# Reading the Interface: A Nanobody Against a Pedobacter Carboxypeptidase Family Protein

The target is a carboxypeptidase family protein from Pedobacter.

Target sequence: MKKLSIQFLAAVGLMAGLFAFQSAKDGAIQGTVVPAEGASVVMAISGRDTVRAEINTGAFMLSKVKPGTYTVWFKGIAPYKDTSVEAVAVVEGSTTDVGAVKLLQ

Starting nanobody, numbered sequentially from its first residue: QVQLQESGGGLVQAGGSLRLSCAASGTISRYNRMGWYRQAPGKEREFVATISRDGSTDYADSVKGRFTISRDNAKNTVYLQMNSLKPEDTAVYYCAVGPGDTARDEELFFYWGQGTQVTVSS

Predicted starting complex, target first:
């Protein structure tokens, strides 16, 4: 059974009030880092398209993200290394959840 | 952690040349872009040049043909050869390292050096 992600739709529903009033052409990326204090900056990159945010208490939201496929980078705080999440798809009007990103030492 | 240290700055007459170096401590091989920015007193920091791991380069129009960026991946070092220097090139020059393949937005860089002063006298 192939279905639209129920978890994706539920996550979008919880966040839709925040994003429904921005650009209709844009999407968003959200998630967390583990441990919560392990990274300071998140950055989604697709060619020349880039969105950056600070990570506060381990949670992040990248807003106004043009549709496309992104590599999401996390700047680690010592002793945690920088890391990335590849192939993150962003579609118009949706929030992509990358889940909890484990940071390594 | 990555720390960047610029060197090679100084005072030079217009028309002269300088070579800047930027050595990185720590492991930076996973970052695709290294670059140079500069800031003159009272002005915004501006893009100078970038180089990717594969050697692809981009230059600000104001330095094309005069400046050459290069990198030594084995030594984690980026260089800026500056020829035909003009008084307008006077600035503090910063090196930077970060992910991605797009060039110019300074917010793309994770790590910045402390800067080296270049002064070009007429």
């Amino acid at each position: 059974m192939k279905k639209l992600s129920i978890q994706f739709l539920a996550a979008v529903g919880l966040m839709a009030g925040l994003f429904a009033f921005q650009s209709a052409k844009d999407g968003a990326i959200q998630g967390t880092v583990v441990p919560a204090e392990g990274a300071s900056v998140v950055m989604a990159i697709s060619g020349r398209d880039t969105v950056r945010a600070e990570i506060n208490t381990g949670a992040f939201m990248l807003s106004k993200v043009k549709p496309g496929t992104y590599t999401v980078w996390f700047k680690g705080i010592a002793p945690y290394k920088d890391t990335s999440v590849e192939a993150v798809a962003v579609v118009e009007g949706s929030t992509t959840d990358v889940g909890a990103v484990k940071l390594l030492q | 952690q990555v720390q960047l240290q610029e060197s090679g700055g100084g005072l030079v007459q217009a028309g002269g040349s300088l070579r800047l170096s930027c050595a990185a401590s720590g492991t930076i091989s996973r970052y695709n872009r290294m670059g140079w920015y500069r800031q003159a007193p009272g002005k915004e920091r501006e893009f100078v040049a970038t180089i990717s791991r594969d050697g692809s380069t981009d230059y600000a129009d104001s330095v094309k043909g005069r400046f050459t960026i290069s990198r030594d991946n084995a030594k984690n070092t980026v260089y800026l050869q500056m020829n035909s220097l003009k008084p307008e090139d006077t600035a503090v020059y910063y090196c930077a390292v970060g992910p991605g393949d797009t060039a110019r937005d300074e917010e793309l860089f994770f790590y910045w050096g402390q800067g080296t002063q270049v002064t070009v006298s007429s």

Every structure and every outcome below is computed; none of it has been measured in an assay.

## 1. Asp101Gln with Tyr111Phe

The first variant makes two replacements in the binder's CDR3 loop. Asp101 only grazes target Gly47. Tyr111 lies against target Lys75 and hydrogen-bonds to target Asp82.

Binding to the target under this pair is predicted to be strongly impaired, so the starting design remains the best so far. The model gives no dependable placement for either new side chain. Phe111 lacks the hydroxyl of tyrosine and so cannot keep a side-chain hydrogen bond to Asp82, which may contribute; the pair does not show how the blame divides.

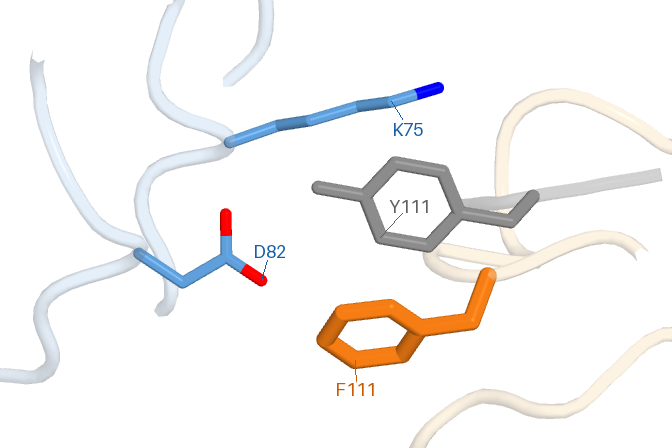
Close-up of Tyr111Phe near target Lys75 and Asp82, with the old side chain in gray, the new one in orange and the target's residues in blue. Throughout, dashed lines are the polar contacts of just the one model drawn; a bond that most other predictions lack is treated as absent in the text.

## 2. Phe110Leu

Phe110, also in CDR3, packs against target Met43, Trp73, Phe74, Lys75 and Asp82, and its backbone hydrogen-bonds to Lys75. The replacement keeps a hydrophobic side chain but removes the aromatic ring.

The predicted binding call for Phe110Leu against the target is a large loss, and Phe110 stays. Leu110 has no reliable modelled position. A likely reason is that leucine, smaller and not aromatic, is a poor substitute for a ring beside Trp73 and Phe74.

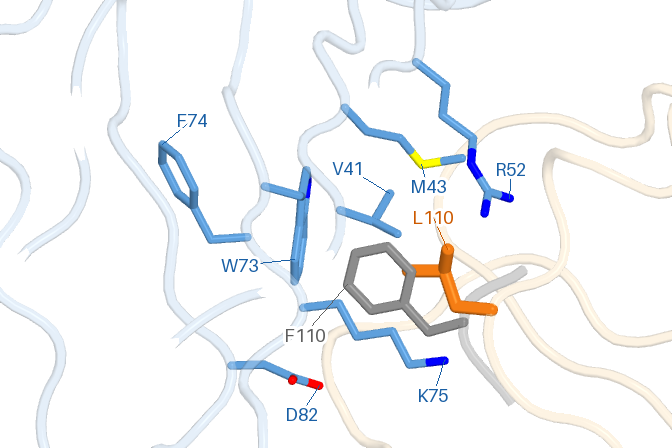
Close-up of Phe110Leu with target Met43, Trp73, Phe74, Lys75 and Asp82 among the residues drawn.

## 3. Pro99Tyr with Leu108Phe

Two CDR3 residues change together, both to larger aromatics. Pro99 packs on target Ile45 and Trp73, while Leu108 packs on target Met43 and Thr50.

For this binder, the pair is predicted to hinder binding severely, and neither replacement is kept. Where the two new rings would sit is unclear in the model. Their added bulk may be hard to accommodate, but the variant cannot say which one matters more.

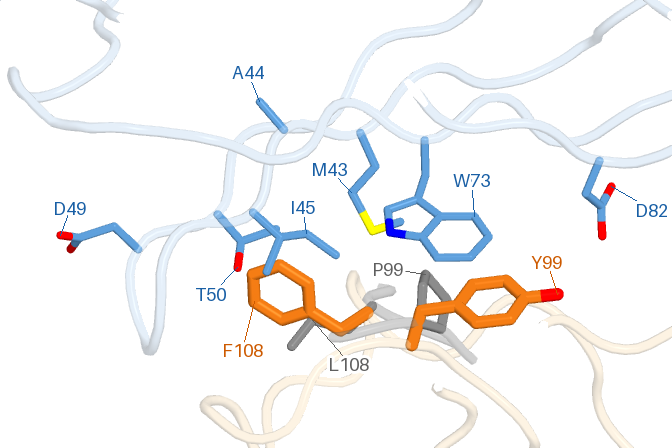
Close-up of Pro99Tyr and Leu108Phe laid onto the earlier design's pose, with target Met43, Ile45, Thr50 and Trp73 among the residues drawn.

## 4. Leu108Ile with Phe110Met

This variant reshapes one hydrophobic side chain and replaces another. Leu108 contacts target Met43 and Thr50; Phe110 covers the patch from Met43 through Trp73, Phe74 and Lys75 to Asp82.

Leu108Ile with Phe110Met in the binder is expected to lower affinity for the target, by a clear margin, so the best design so far is unchanged. Neither new residue is placed with confidence. Methionine is hydrophobic but has no ring, which may again be the weakness at 110; the part played by Ile108 stays open.

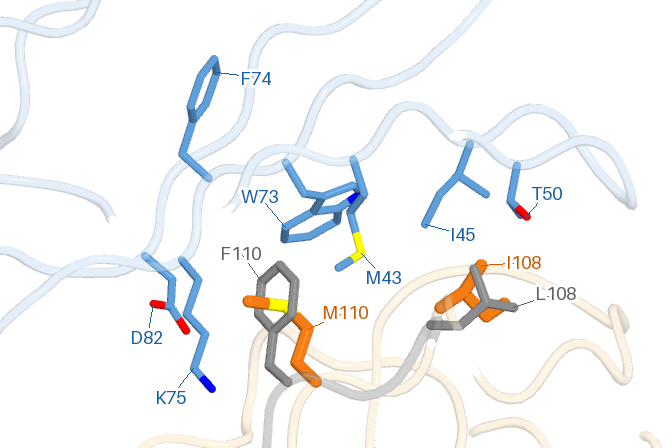
Close-up of Phe110Met and Leu108Ile with target Met43, Thr50, Trp73, Phe74 and Lys75 among the residues drawn.

## 5. Tyr31Phe

Tyr31 sits in the CDR1 loop, where it packs on target Trp73 and Asp82 and hydrogen-bonds to Asp82. The replacement removes only its hydroxyl.

The sequence containing Tyr31Phe is modelled as binding the target with about the same tightness, and the design carried forward keeps Tyr31. Phe31 still packs on Trp73 and Asp82 but loses the hydrogen bond. Elsewhere, the binder's Gln1 gains a hydrogen bond to the backbone of target Tyr80, which may help offset that loss.

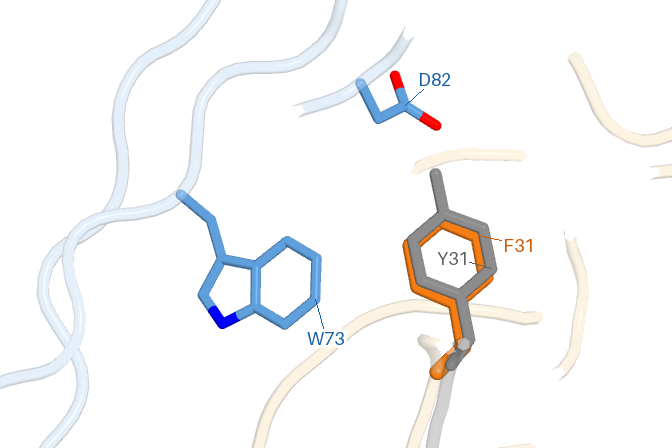
Close-up of Tyr31Phe beside target Trp73 and Asp82.

## 6. Arg30Phe

Arg30, next door in CDR1, packs on target Trp73 and Asp82, and its side chain hydrogen-bonds to the backbone of Asp82. The replacement exchanges a positive charge for a hydrophobic ring.

The Arg30Phe variant is predicted to lose affinity for the target, a plain loss, and Arg30 remains. Phe30 finds no trustworthy position. The likely cost is the positive charge, which suits a neighbor as acidic as Asp82.

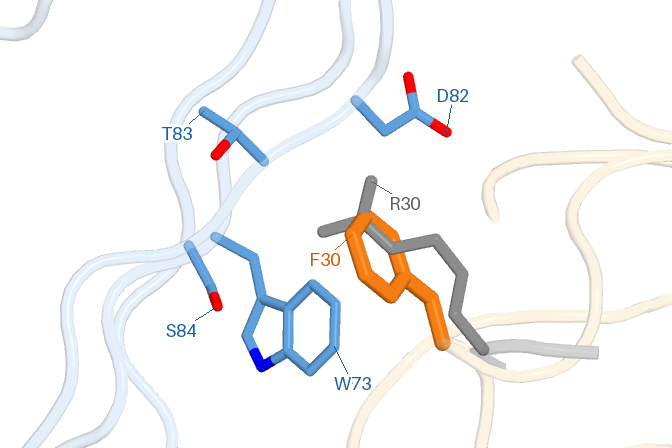
Close-up of Arg30Phe with target Trp73 and Asp82 among the residues drawn.

## 7. Arg30Asn with Gly100Phe

Arg30 changes again, this time to a small polar residue, alongside a CDR3 glycine. Arg30 has the Trp73 and Asp82 contacts just described; Gly100 makes only slight contact with target Ile45.

Binding to the target under this pair is predicted to be greatly impaired, and both replacements are dropped. The new residues are not confidently positioned. Asparagine lacks arginine's charge, and phenylalanine adds much bulk where there was no side chain; either could hurt, and the pair does not separate them.

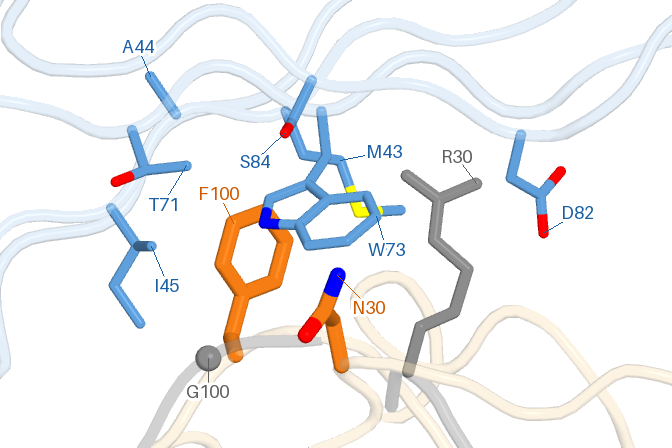
Close-up of Arg30Asn and Gly100Phe with target Ile45, Trp73 and Asp82 among the residues drawn.

## 8. Gly98Ile with Thr102Ile

Both replacements put isoleucine into CDR3, at positions where neither Gly98 nor Thr102 has a steady contact with the target.

The predicted binding call for this pair against the target is a large loss, so the best design so far stands. The model does not settle on a position for either isoleucine. With no contacts to lose at these positions, the interface itself does not explain the result.

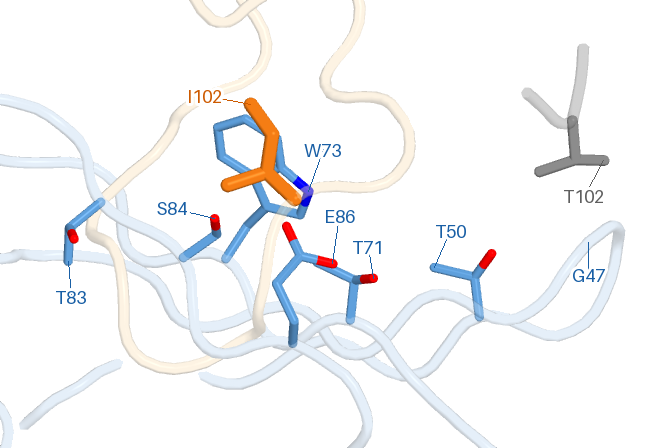
Close-up of Thr102Ile laid onto the earlier design's pose, with target Gly47, Thr50 and Trp73 among the residues drawn.

## 9. Tyr31Gln with Leu108Ile

Tyr31 packs on target Trp73 and Asp82 and hydrogen-bonds to Asp82. Leu108, in CDR3, packs on target Met43 and Thr50.

For this binder, the combination is predicted to hinder binding badly, and it is not carried forward. Both new side chains lack a confident placement. Glutamine is polar but not aromatic, so it may serve poorly beside Trp73, where Phe31 was tolerated. Ile108 could also contribute.

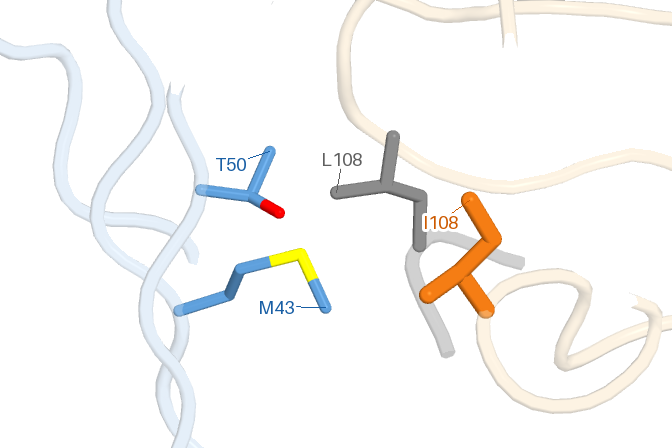
Close-up of Leu108Ile with target Met43 and Thr50.

## 10. Phe110Tyr

Here the ring at 110 is retained and a hydroxyl is added. Phe110 packs on target Met43, Trp73, Phe74, Lys75 and Asp82, with a backbone hydrogen bond to Lys75.

Phe110Tyr in the binder is expected to lower affinity for the target, plainly though not drastically, and Phe110 is retained. The model offers no firm position for Tyr110. The added polar group may be unwelcome in a largely hydrophobic setting.

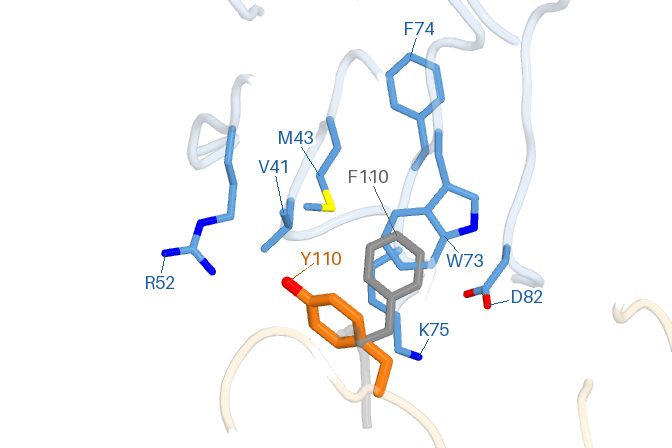
Close-up of Phe110Tyr with target Met43, Trp73, Phe74, Lys75 and Asp82 among the residues drawn.

## 11. Asp101Asn with Thr102Gly

Asp101 merely grazes target Gly47, and its neighbor Thr102 has no steady target contact. The variant makes the first residue neutral and strips the side chain from the second.

The sequence containing both replacements is modelled as binding the target more tightly, and it becomes the best design so far. The side chain of Asn101 now hydrogen-bonds to the backbone of Gly47, while Gly102 still touches nothing. Glu107 also gains a backbone hydrogen bond to target Arg52. The new Asn101 contact plausibly helps, but the two replacements are not tested apart.

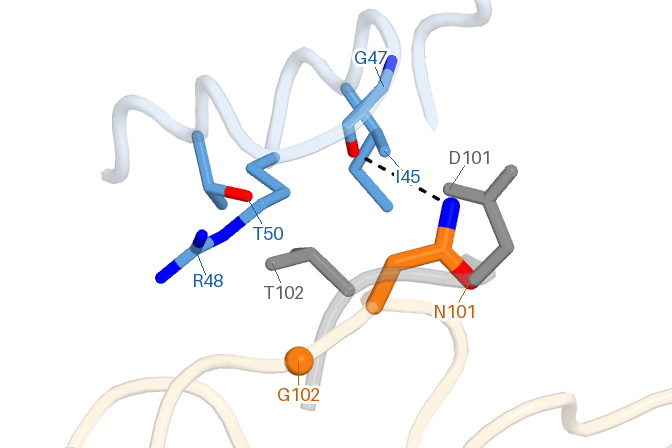
Close-up of Asp101Asn and Thr102Gly with target Ile45, Gly47, Arg48 and Thr50.

## 12. Gly100Ile

With Asn101 and Gly102 now in place, Gly100 changes alone. It makes only slight contact with target Ile45.

The Gly100Ile variant is predicted to lose a great deal of affinity for the target, and Gly100 stays. Ile100 has no dependable position. A bulky side chain probably does not fit where glycine offers none.

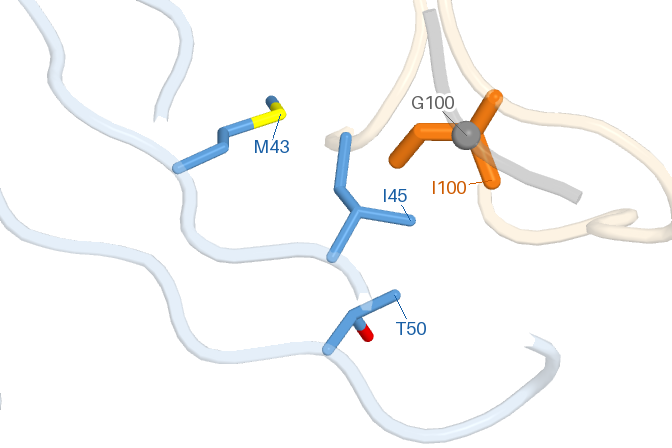
Close-up of Gly100Ile with target Met43, Ile45 and Thr50.

## 13. Glu107Tyr

Glu107, in CDR3, makes a backbone hydrogen bond to target Arg52. The replacement trades its negative charge for a neutral aromatic ring.

Binding to the target under Glu107Tyr is predicted to be severely impaired, leaving Glu107 in place. Tyr107 does pack on Arg52, but the backbone hydrogen bond is gone. Losing an acidic group beside a positively charged arginine is a likely cause.

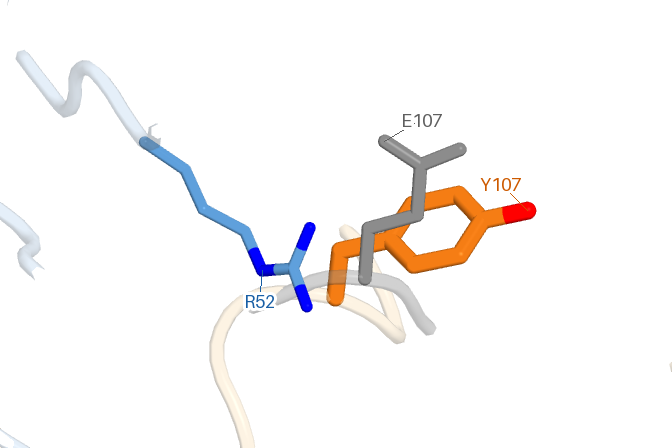
Close-up of Glu107Tyr beside target Arg52.

## 14. Tyr111Leu

Tyr111 packs on target Lys75 and Asp82 and hydrogen-bonds to Asp82. Leucine keeps some hydrophobic bulk but has neither ring nor hydroxyl.

The predicted binding call for Tyr111Leu against the target is a large loss, so Tyr111 is kept. Leu111 is not placed reliably. Leucine's side chain cannot hydrogen-bond to Asp82, which probably accounts for part of the damage.

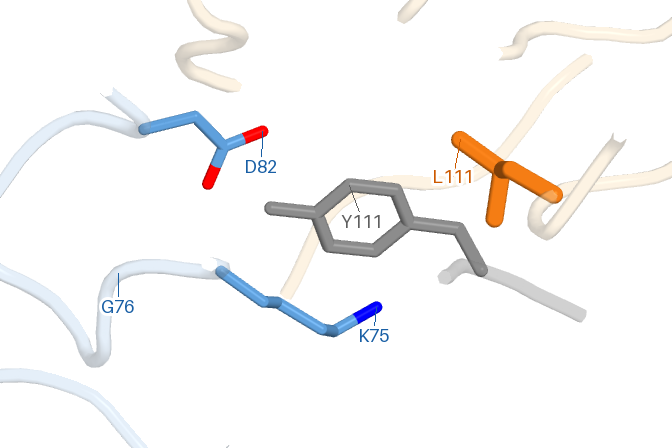
Close-up of Tyr111Leu with target Lys75, Gly76 and Asp82.

## 15. Gly98Thr with Glu107Tyr

Tyrosine returns at 107, now with a second replacement at Gly98, which has no steady target contact. Glu107 still offers its backbone hydrogen bond to target Arg52.

For this binder, the pair is predicted to hinder binding clearly, and the best design so far is unchanged. Tyr107 packs on Arg52 and hydrogen-bonds to it through both side chain and backbone, while Thr98 just reaches target Met43. Richer contacts with Arg52 do not rescue the variant, consistent with a cost for losing the negative charge.

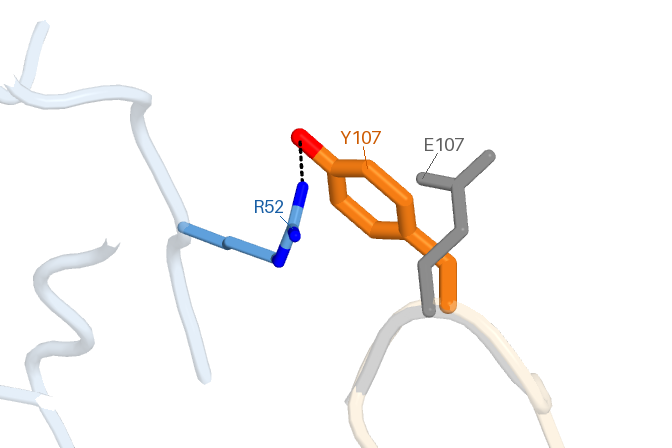
Close-up of Glu107Tyr, from the variant that also carries Gly98Thr, beside target Arg52.

## 16. Asn32Lys with Phe110Leu

Asn32, in CDR1, has no steady target contact. Phe110 packs on target Met43, Trp73, Phe74 and Lys75 and keeps its backbone hydrogen bond to Lys75.

Asn32Lys with Phe110Leu in the binder is expected to lower affinity for the target greatly, and neither replacement is adopted. Both new residues lack a confident position. The missing ring at 110 is again a plausible cause; the effect of Lys32 cannot be read from this pair.

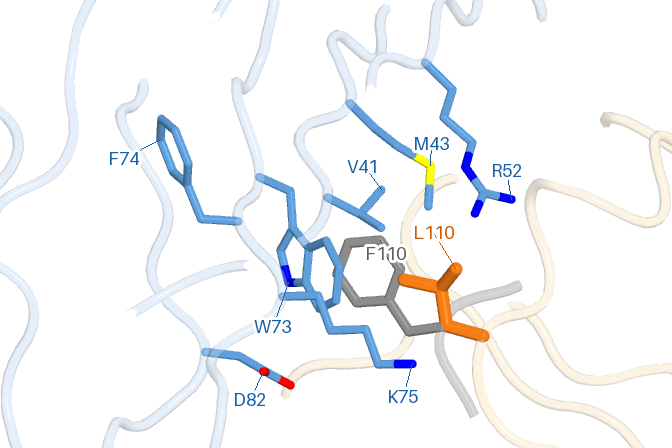
Close-up of Phe110Leu with target Met43, Trp73, Phe74 and Lys75 among the residues drawn.

## 17. Leu108Val

Leu108 packs on target Met43 and Thr50. Valine is also hydrophobic but smaller.

The sequence containing Leu108Val is modelled as binding the target more tightly, and it takes over as the best design so far. Val108 keeps its packing on Thr50 and gives up Met43, while neighboring Phe109 gains a backbone hydrogen bond to target Arg52. The smaller side chain may simply fit better here.

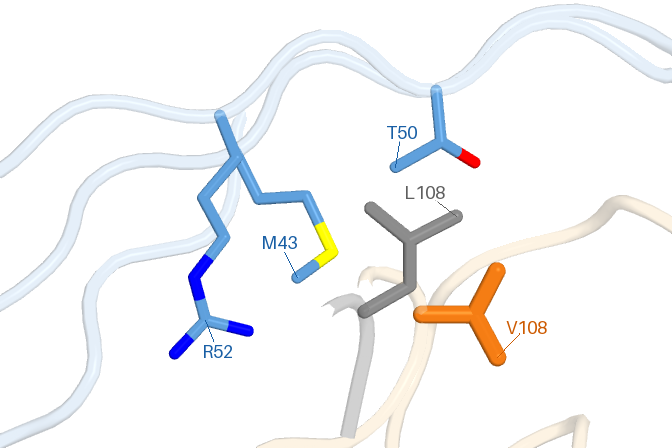
Close-up of Leu108Val with target Met43, Thr50 and Arg52.

## 18. Tyr31Asp with Phe110Asn

Tyr31 packs on target Trp73 and hydrogen-bonds to Asp82. Phe110 now packs on target Val41 as well as Met43, Trp73, Phe74, Lys75 and Asp82.

The variant carrying both replacements is predicted to lose much of its affinity for the target, so Tyr31 and Phe110 remain. Neither new side chain is positioned with confidence. Asp31 would bring a negative charge near acidic Asp82, and Asn110 would put a small polar group in a hydrophobic patch; both are plausible faults, not separated here.

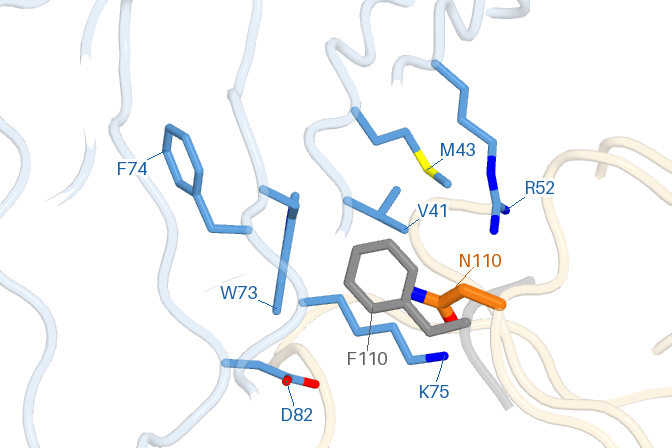
Close-up of Phe110Asn laid onto the earlier design's pose, with target Val41, Met43, Trp73, Phe74 and Lys75 among the residues drawn.

## 19. Pro99Gly

Pro99 packs on target Met43, Ile45 and Trp73. Glycine removes its side chain altogether.

Binding to the target under Pro99Gly is predicted to be heavily impaired, and Pro99 is retained. The model gives Gly99 no clear position. The loss of hydrophobic surface facing those residues is a likely reason.

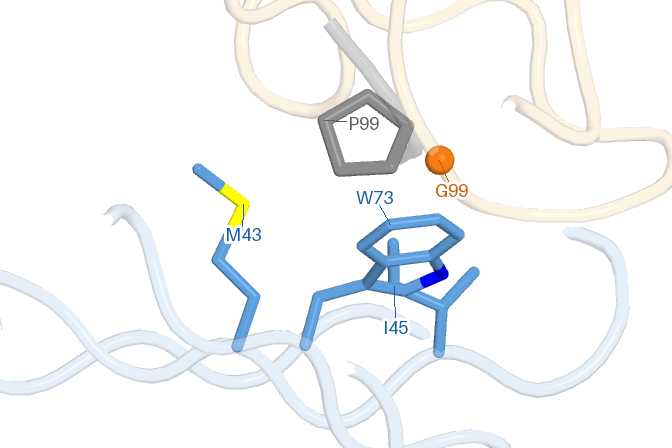
Close-up of Pro99Gly with target Met43, Ile45 and Trp73.

## The design that emerges

The overall best is the variant from section 17, which combines Asp101Asn, Thr102Gly and Leu108Val. It is predicted to bind far better than the starting design, although its modelled interface carries only moderate confidence.

Final nanobody sequence: QVQLQESGGGLVQAGGSLRLSCAASGTISRYNRMGWYRQAPGKEREFVATISRDGSTDYADSVKGRFTISRDNAKNTVYLQMNSLKPEDTAVYYCAVGPGNGARDEEVFFYWGQGTQVTVSS

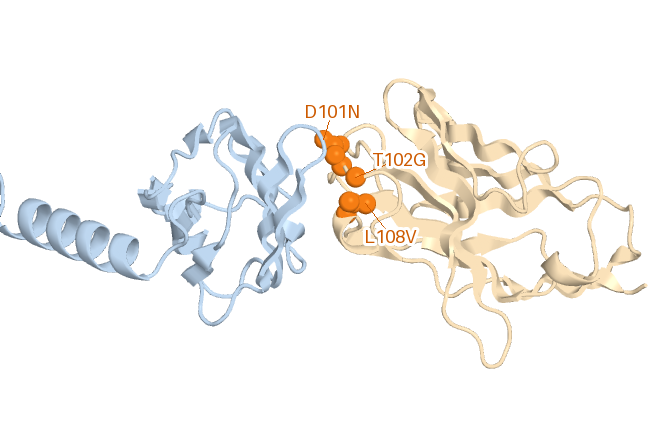
The whole final complex, with the target in pale blue, the binder in pale orange and the side chains that differ from the start as orange spheres.

## What this target wants from a binder

The predictions favor phenylalanine at binder position 110, against the target's patch of Val41, Met43, Trp73, Phe74 and Lys75. Leucine and tyrosine each fail there alone; methionine and asparagine fail only in company, so their own costs are less certain.

Around target Asp82, they favor arginine at 30 and tyrosine at 111, with hydrogen-bonding ability and, at 30, positive charge. Position 31 accepts tyrosine or phenylalanine about equally. Glutamine and aspartate there appear only in losing pairs, so avoiding them is a cautious choice.

Opposite target Arg52, glutamate at 107 is favored over tyrosine, even when tyrosine makes more contacts. Proline suits 99, where glycine is costly, and glycine suits 100, where isoleucine is costly. At 108 a compact valine is preferred to leucine; isoleucine and phenylalanine were never tried there alone.

Asparagine at 101 with glycine at 102 is favored as a pair, perhaps through the contact with target Gly47. The broader advice is to keep the aromatic and charged anchors, avoid bulk at glycine 100, and remember that a new contact does not guarantee a better predicted binder.